User: The target is the acyl-CoA thioesterase FadM from Pseudomonadaceae: MKLRFRLLLLMLTSLFRSKQPMSHVSRLKLRVWPVDVDIKKVNIERFFAFGDLGWVSMLMDWGIFRQILTSRYAPFGKCLSLSVKGPLWLFQRFEIQTTIIWCDHYWVYAEQQFLSKGQIVAISVIKGGVLQEGRLLKVNQWMPQAELVSVLGKPELVDLYQRTEKAMWRATRG

The starting design is a 74-residue minibinder: MSPLAEFAYLVARAFKYVYGGLDPEFDYQADKAIELAEESSPGDDEKVAEEFAKFLRAALRVIARDLFNDDDDN

Predicted complex (target, then binder):
């Protein structure tokens, strides 16, 4: 089953979901299909594509997806990281759990855990935002509960992630 | 906007979000269905449903092409 069709089904079923608080762990259940594997297991770029579905599912759980559809909001991934520990095999069921861990003025940081049979097989951290007509929106314009995340204090993981991103751009020499 | 028009609007926008840009006829029919639903009055439900049905026909063609294409998806 193609990813594009899975995204459509996700979006259609989510139009009728109850709104969840931002502290809610977004859970998306998936299965590996023949189109997802290189030979017999999922490769690293497909893990990122699955992560995009998890990100969209989280936005839907917050009830802002109608605004995305109607206000021409475009989700935008600024920085993505992934660490794979174990494989996902053809026809294997798995779940993506997505949680906000931090937000600043323009960016939301989310952690994604890929779980199969109760074991974490991969972890991703995503730094993302929302564009409208090419402009990056402030987080409080599309996520009105953003201040609640800031009360928890900035995690060390986010600080290290930000410093790593800066270092990457310095290394390119411009 | 009536419940029917709202349903047509949101569904057509969701399809266009996923499949937009892949087929000019689909894009045209999606835009027509969205526009009619958005501008509709409660008495317009029959016309909204008619345009939505035209959109669905175009959408099924795009979906079938995507599902049976040998190329990998995103």
């Amino acid at each position: 089953m193609k990813l594009r069709f899975r995204l459509l089904l996700l979006m259609l079923t989510s139009l009728f979901r109850s709104k969840q608080p931002m502290s809610h762990v977004s859970r998306l259940k998936l299965r590996v299909w023949p189109v997802d594997v290189d030979i017999k297991k999922v490769n690293i770029e497909r893990f990122f594509a699955f992560g995009d579905l998890g990100w969209v599912s989280m936005l839907m759980d917050w009830g802002i997806f109608r605004q995305i559809l109607t206000s021409r909001y475009a989700p935008f991934g600024k920085c993505l990281s992934l660490s794979v520990k174990g494989p996902l095999w053809l026809f294997q069921r798995f779940e993506i759990q997505t949680t906000i861990i931090w937000c600043d003025h323009y960016w939301v940081y989310a952690e994604q855990q890929f779980l199969s049979k109760g074991q974490i097989v991969a972890i991703s951290v995503i730094k993302g935002g929302v564009l409208q007509e090419g402009r990056l929106l402030k987080v409080n314009q599309w996520m009105p509960q953003a201040e609640l995340v800031s009360v928890l204090g900035k995690p060390e993981l986010v600080d290290l992630y930000q410093r790593t991103e800066k270092a990457m751009w310095r290394a390119t020499r411009g | 906007m009536s419940p029917l028009a709202e349903f047509a609007y949101l569904v057509a926008r969701a399809f266009k979000y996923v499949y937009g840009g892949l087929d000019p006829e689909f894009d045209y029919q999606a835009d027509k269905a969205i526009e009619l639903a958005e501008e509709s009055s409660p008495g317009d439900d029959e016309k909204v449903a008619e345009e939505f049905a035209k959109f669905l026909r175009a959408a099924l063609r795009v979906i079938a092409r995507d599902l049976f294409n040998d190329d990998d998806d995103n």

Where does it sit?

Model: Binder helix 1 lies along a greasy helical stretch of the target, including Leu8, Met11, Leu12 and Leu15, flanked by Arg4 and Arg66. Binder helix 3 and the following loop reach target Phe5 and Lys2. All structures and binding outcomes here are computed, not measured. Each mutant is compared with the baseline, the best design so far.

User: Verdict on binder Tyr17 to Asp?

Model: Strongly detrimental to predicted binding. Tyr17 rests against target Met11, whereas the mutant cannot be placed reliably. A short, charged side chain probably makes a poor cover for methionine.

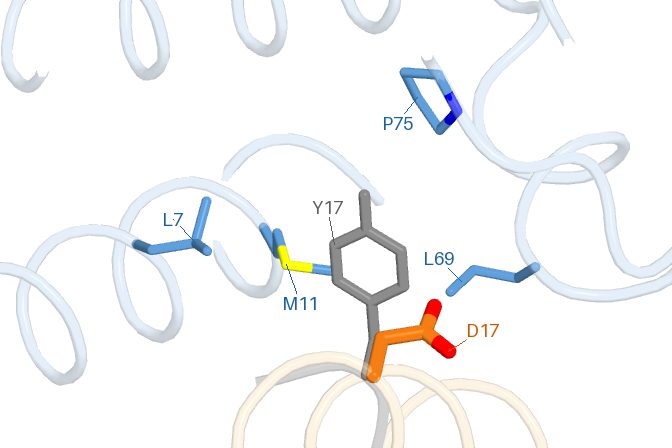
Binder Tyr17 to Asp, overlaid on the earlier pose, with the old side chain gray, the new one orange and target Leu7, Met11, Leu69 and Pro75 blue. These views use one predicted model apiece and draw its polar contacts as dashes; the text counts only contacts that most of the models share.

User: Does Tyr19 to Arg make the binder stick better?

Model: No, predicted binding is far worse. Tyr19 lies against target Arg4 and Leu8, and the mutant has no dependable binding position. A positive charge beside Arg4 may be repelled.

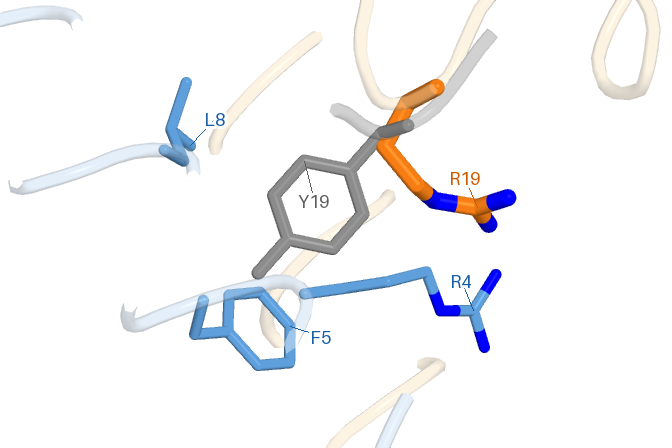
Binder Tyr19 to Arg, with target Arg4, Phe5 and Leu8.

User: Would I regret ordering Leu10 to Ile with Tyr17 to Met?

Model: Probably; predicted binding gets worse. Ile10 keeps leucine's contacts with target Leu15 and Arg66, while Met17 still meets target Met11 and adds Leu69. These contacts don't explain the decline, and neither mutation can be blamed alone.

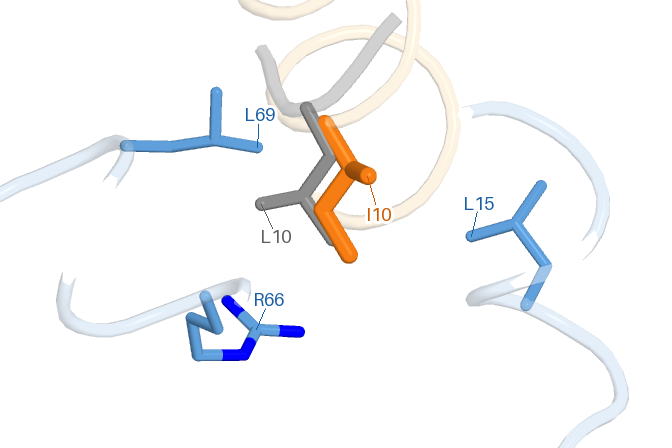
Binder Leu10 to Ile, with target Leu15, Arg66 and Leu69.

User: Claim: the Leu22 to Phe mutant binds better than the baseline. Agree or disagree?

Model: Agree, it is predicted to bind better and becomes the baseline. Both loop residues lean on target Arg4, but a flat ring may suit arginine's planar charged group better than leucine does. The gain comes despite binder Arg13 losing its hydrogen bond to the backbone of target Leu69.

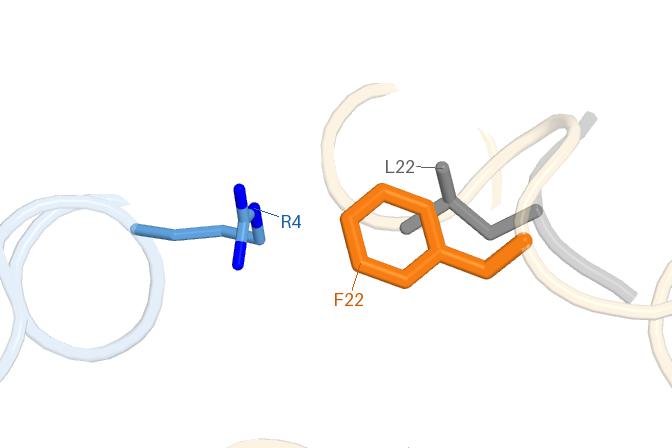
Binder Leu22 to Phe, with target Arg4.

User: Should Val18 to Phe be avoided?

Model: Yes, predicted binding drops sharply. On helix 1, Val18 nestles among target Arg4, Leu7 and Leu8. Phe18 keeps these neighbors, adds a backbone hydrogen bond to Arg4 and reaches target Met11, which binder Tyr17 stops touching. The ring may be too bulky, disturbing the fit nearby.

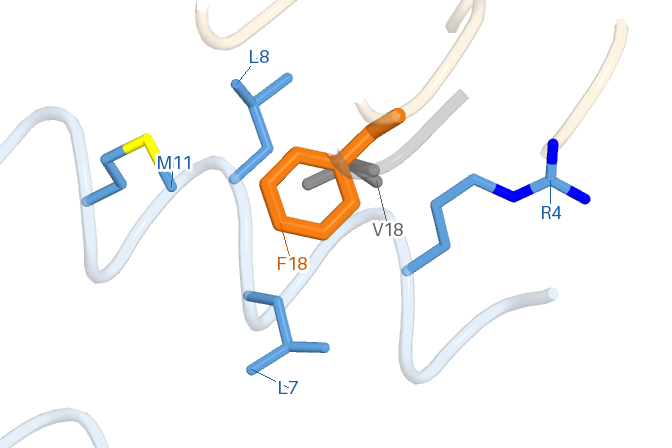
Binder Val18 to Phe, with target Arg4, Leu7, Leu8 and Met11.

User: Verdict on Val18 to Met with Asn74 to Ile?

Model: Strongly detrimental, by prediction. Met18 adds target Met11 to valine's contacts, while the binder's last residue only grazes the target either way. Binder Arg13 regains its bond to target Leu69 and meets Thr70. Crowding at position 18 is plausible, though the mutations aren't separated.

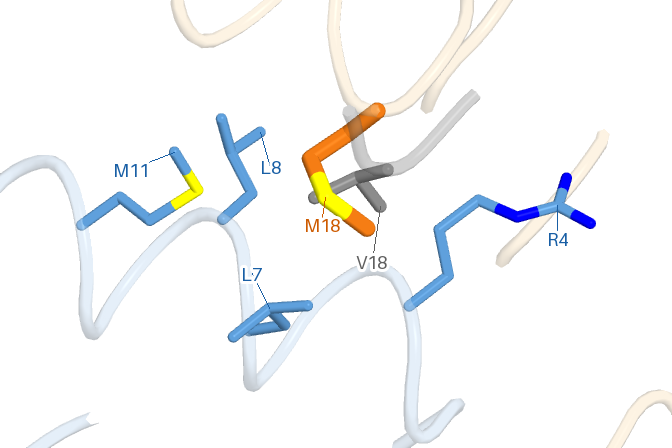
Binder Val18 to Met, with target Arg4, Leu7, Leu8 and Met11.

User: Does Phe7 to Met with Val18 to Trp make the binder stick better?

Model: No, modelled binding is far worse, with no trustworthy placement. Phe7, on helix 1, has no consistent target contact in the baseline. Forcing tryptophan into valine's space by target Leu7 and Leu8 seems the likelier cause, though Met7 could contribute.

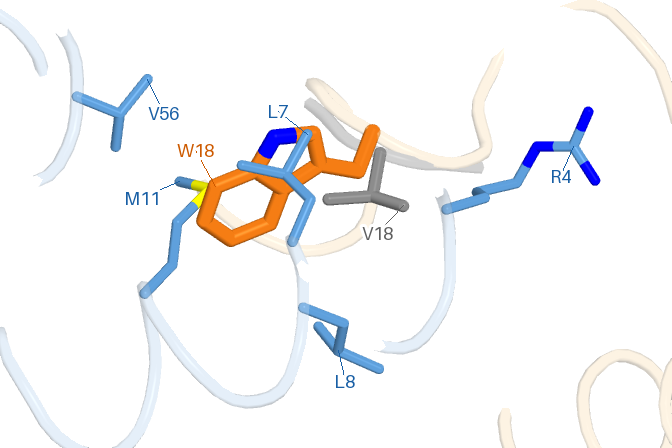
Binder Val18 to Trp, overlaid on the earlier pose, with target Arg4, Leu7, Leu8, Met11 and Val56.

User: Is Phe22 to Gln something I'd regret ordering?

Model: Not really; predicted binding is about unchanged, and the baseline keeps Phe22. Glutamine replaces the ring's contact with a hydrogen bond to target Arg4, perhaps a comparable way to hold it. Binder Asp66 loses its Arg4 salt bridge and trades its backbone bond to target Lys2 for simple contact, while binder Arg13 gains target Thr70.

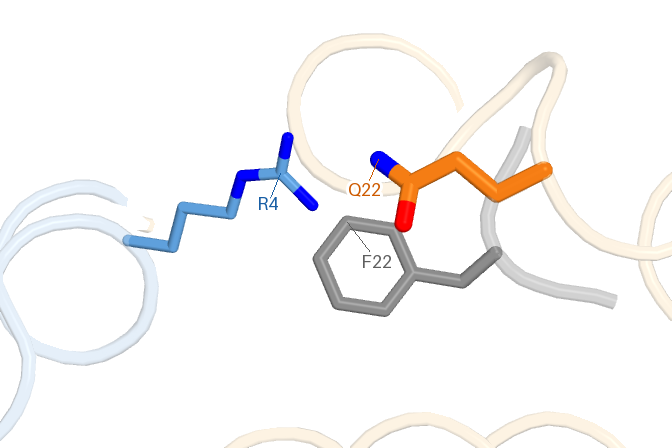
Binder Phe22 to Gln, with target Arg4.

User: Claim: Asp66 to Glu beats the baseline. Agree or disagree?

Model: Disagree; it is predicted to bind worse. Asp66, on helix 3, forms salt bridges with target Lys2 and Arg4. Glu66 lies against Arg4, keeping that bridge and the backbone bond to Lys2, but loses the Lys2 bridge. The shorter acid may sit better between both charges.

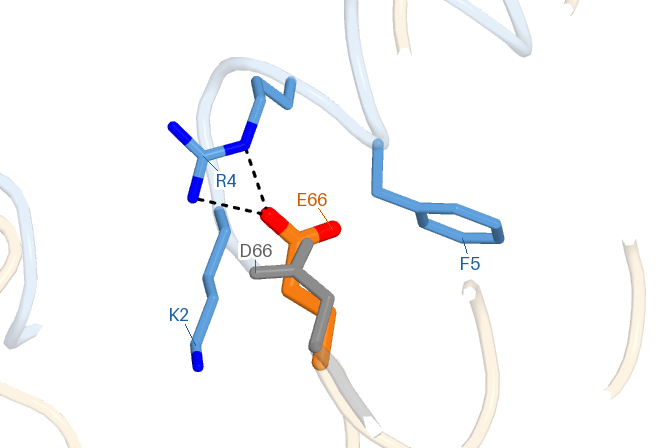
Binder Asp66 to Glu, with target Lys2, Arg4 and Phe5.

User: Should Asn74 to Tyr be avoided?

Model: Not necessarily; it is predicted to be neutral, and isn't carried forward. Asn74 only brushes target Leu3 and Arg4, and tyrosine finds no lasting partner, so this terminal side chain probably matters little.

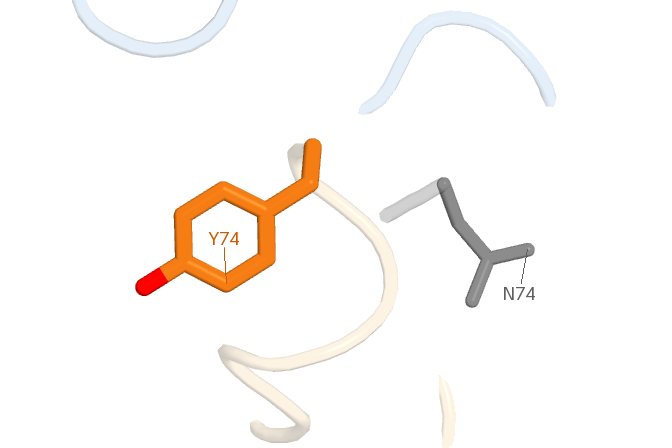
Binder Asn74 to Tyr, with the old binder overlaid on the new pose and no target residue near enough to draw.

User: Verdict on Val18 to Ile with Phe22 to Asp?

Model: Detrimental to predicted binding. Ile18 adds target Met11, Asp22 replaces the ring contact with a salt bridge to target Arg4, and binder Arg13 gains contacts with target Leu69 and Thr70. Extra bulk at 18 or the cost of stripping water from Asp22 may outweigh these additions.

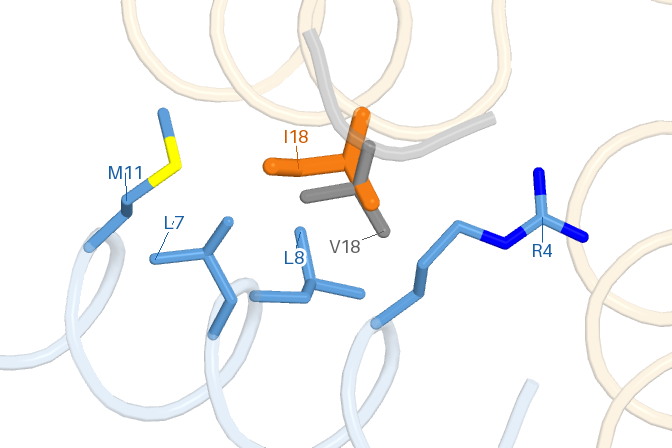
Binder Val18 to Ile, with target Arg4, Leu7, Leu8 and Met11.

User: Does Leu10 to Tyr with Arg13 to Leu make the binder stick better?

Model: Yes, predicted binding improves, and both helix 1 mutations join the baseline. Tyr10 retains target Leu15 and Arg66, adds Met11 and Ser14, and hydrogen-bonds to Met11's backbone. Leu13 merely skims target Thr70, whereas Arg13 rested on Leu69, and binder Glu6 loses its salt bridge to target Arg66. Tyrosine's broad ring and hydroxyl may explain the gain, but the credit belongs to the pair.

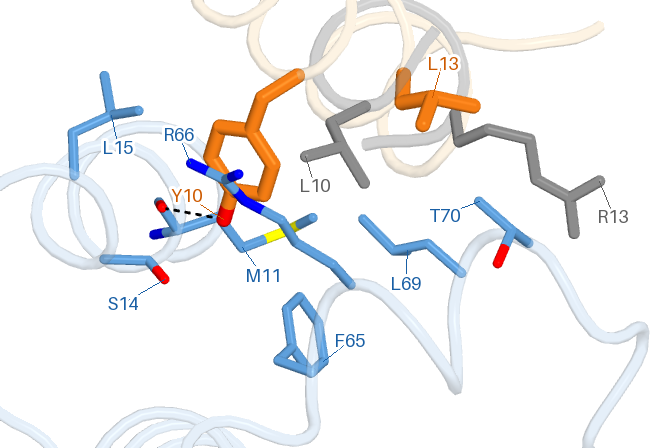
Binder Leu10 to Tyr and Arg13 to Leu, with target residues including Met11, Ser14, Leu15, Arg66, Leu69 and Thr70.

User: Would I regret ordering Leu13 to Ile with Phe22 to Gln?

Model: Probably; computed binding gets worse. Ile13 settles against target Leu69 instead of skimming Thr70, and Gln22 swaps the ring contact for a hydrogen bond to target Arg4. Gln22 alone is neutral in the earlier baseline, so isoleucine's lower preference for helices is a suspect, but the contacts don't settle it.

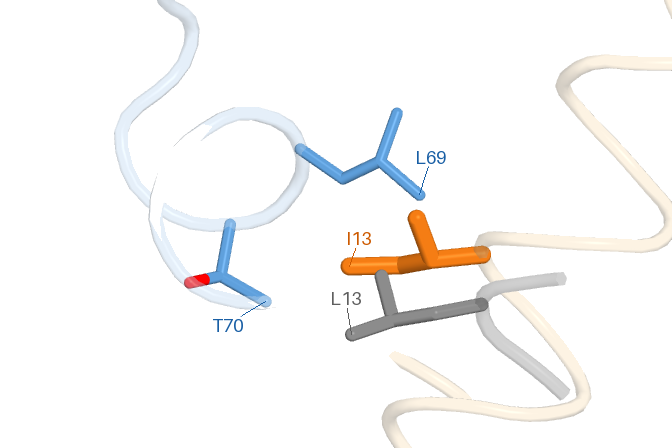
Binder Leu13 to Ile, with target Leu69 and Thr70.

User: Claim: Val18 to Asp beats the baseline. Agree or disagree?

Model: Disagree; it is predicted to bind far worse. Valine's fit among target Arg4, Leu7 and Leu8 gives way to an uncertain placement. Burying a charge beside leucines probably costs more than Arg4 could repay.

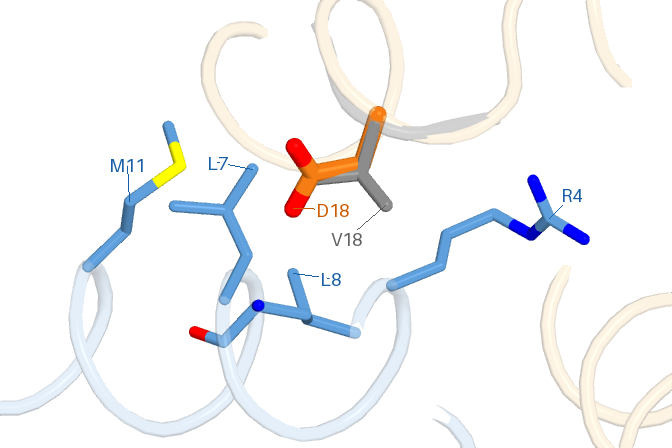
Binder Val18 to Asp, overlaid on the earlier pose, with target Arg4, Leu7, Leu8 and Met11.

User: Should Glu6 to Asp be avoided?

Model: No, it boosts predicted binding and joins the baseline. Early in helix 1, Glu6 hardly engages target Arg66, whereas Asp6 forms a salt bridge with it. The shorter side chain may position its charge better. Binder Asn74 loses a hydrogen bond to target Arg46 without cancelling the gain.

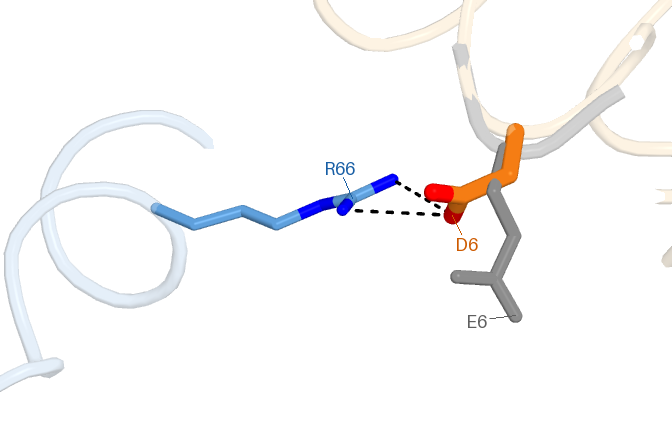
Binder Glu6 to Asp, with target Arg66.

User: Which design is best overall?

Model: The one combining Glu6 to Asp, Leu10 to Tyr, Arg13 to Leu and Leu22 to Phe. It is predicted to bind far better than the start, with a confidently modelled interface.

Its sequence is: MSPLADFAYYVALAFKYVYGGFDPEFDYQADKAIELAEESSPGDDEKVAEEFAKFLRAALRVIARDLFNDDDDN

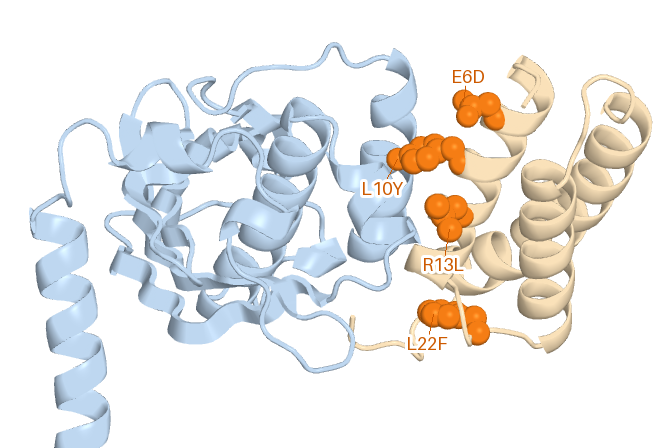
The final complex, with the target pale blue, the binder pale orange and side chains that differ from the start as orange spheres.

User: What does this target want from a binder?

Model: The predictions favor a hydrophobic helix face over target Leu7, Leu8, Met11, Leu12 and Leu15. On the binder, that means small, nonpolar Val18 between aromatic Tyr17 and Tyr19, plus Tyr10, favored together with Leu13. Binder Val11, Ala14 and Phe15 extend that face, and Ile63 and Leu67 cover target Phe5, though none of these is varied here.

At the edges, they favor short acids: binder Asp6 for target Arg66, and binder Asp66 for target Lys2 and Arg4. Binder position 22 suits Phe against Arg4, with Gln comparable as a single mutation.

They disfavor Asp at binder position 17 or 18, Arg at 19 and extra bulk at 18, where every mutant with a larger residue fares worse, even when it adds contacts.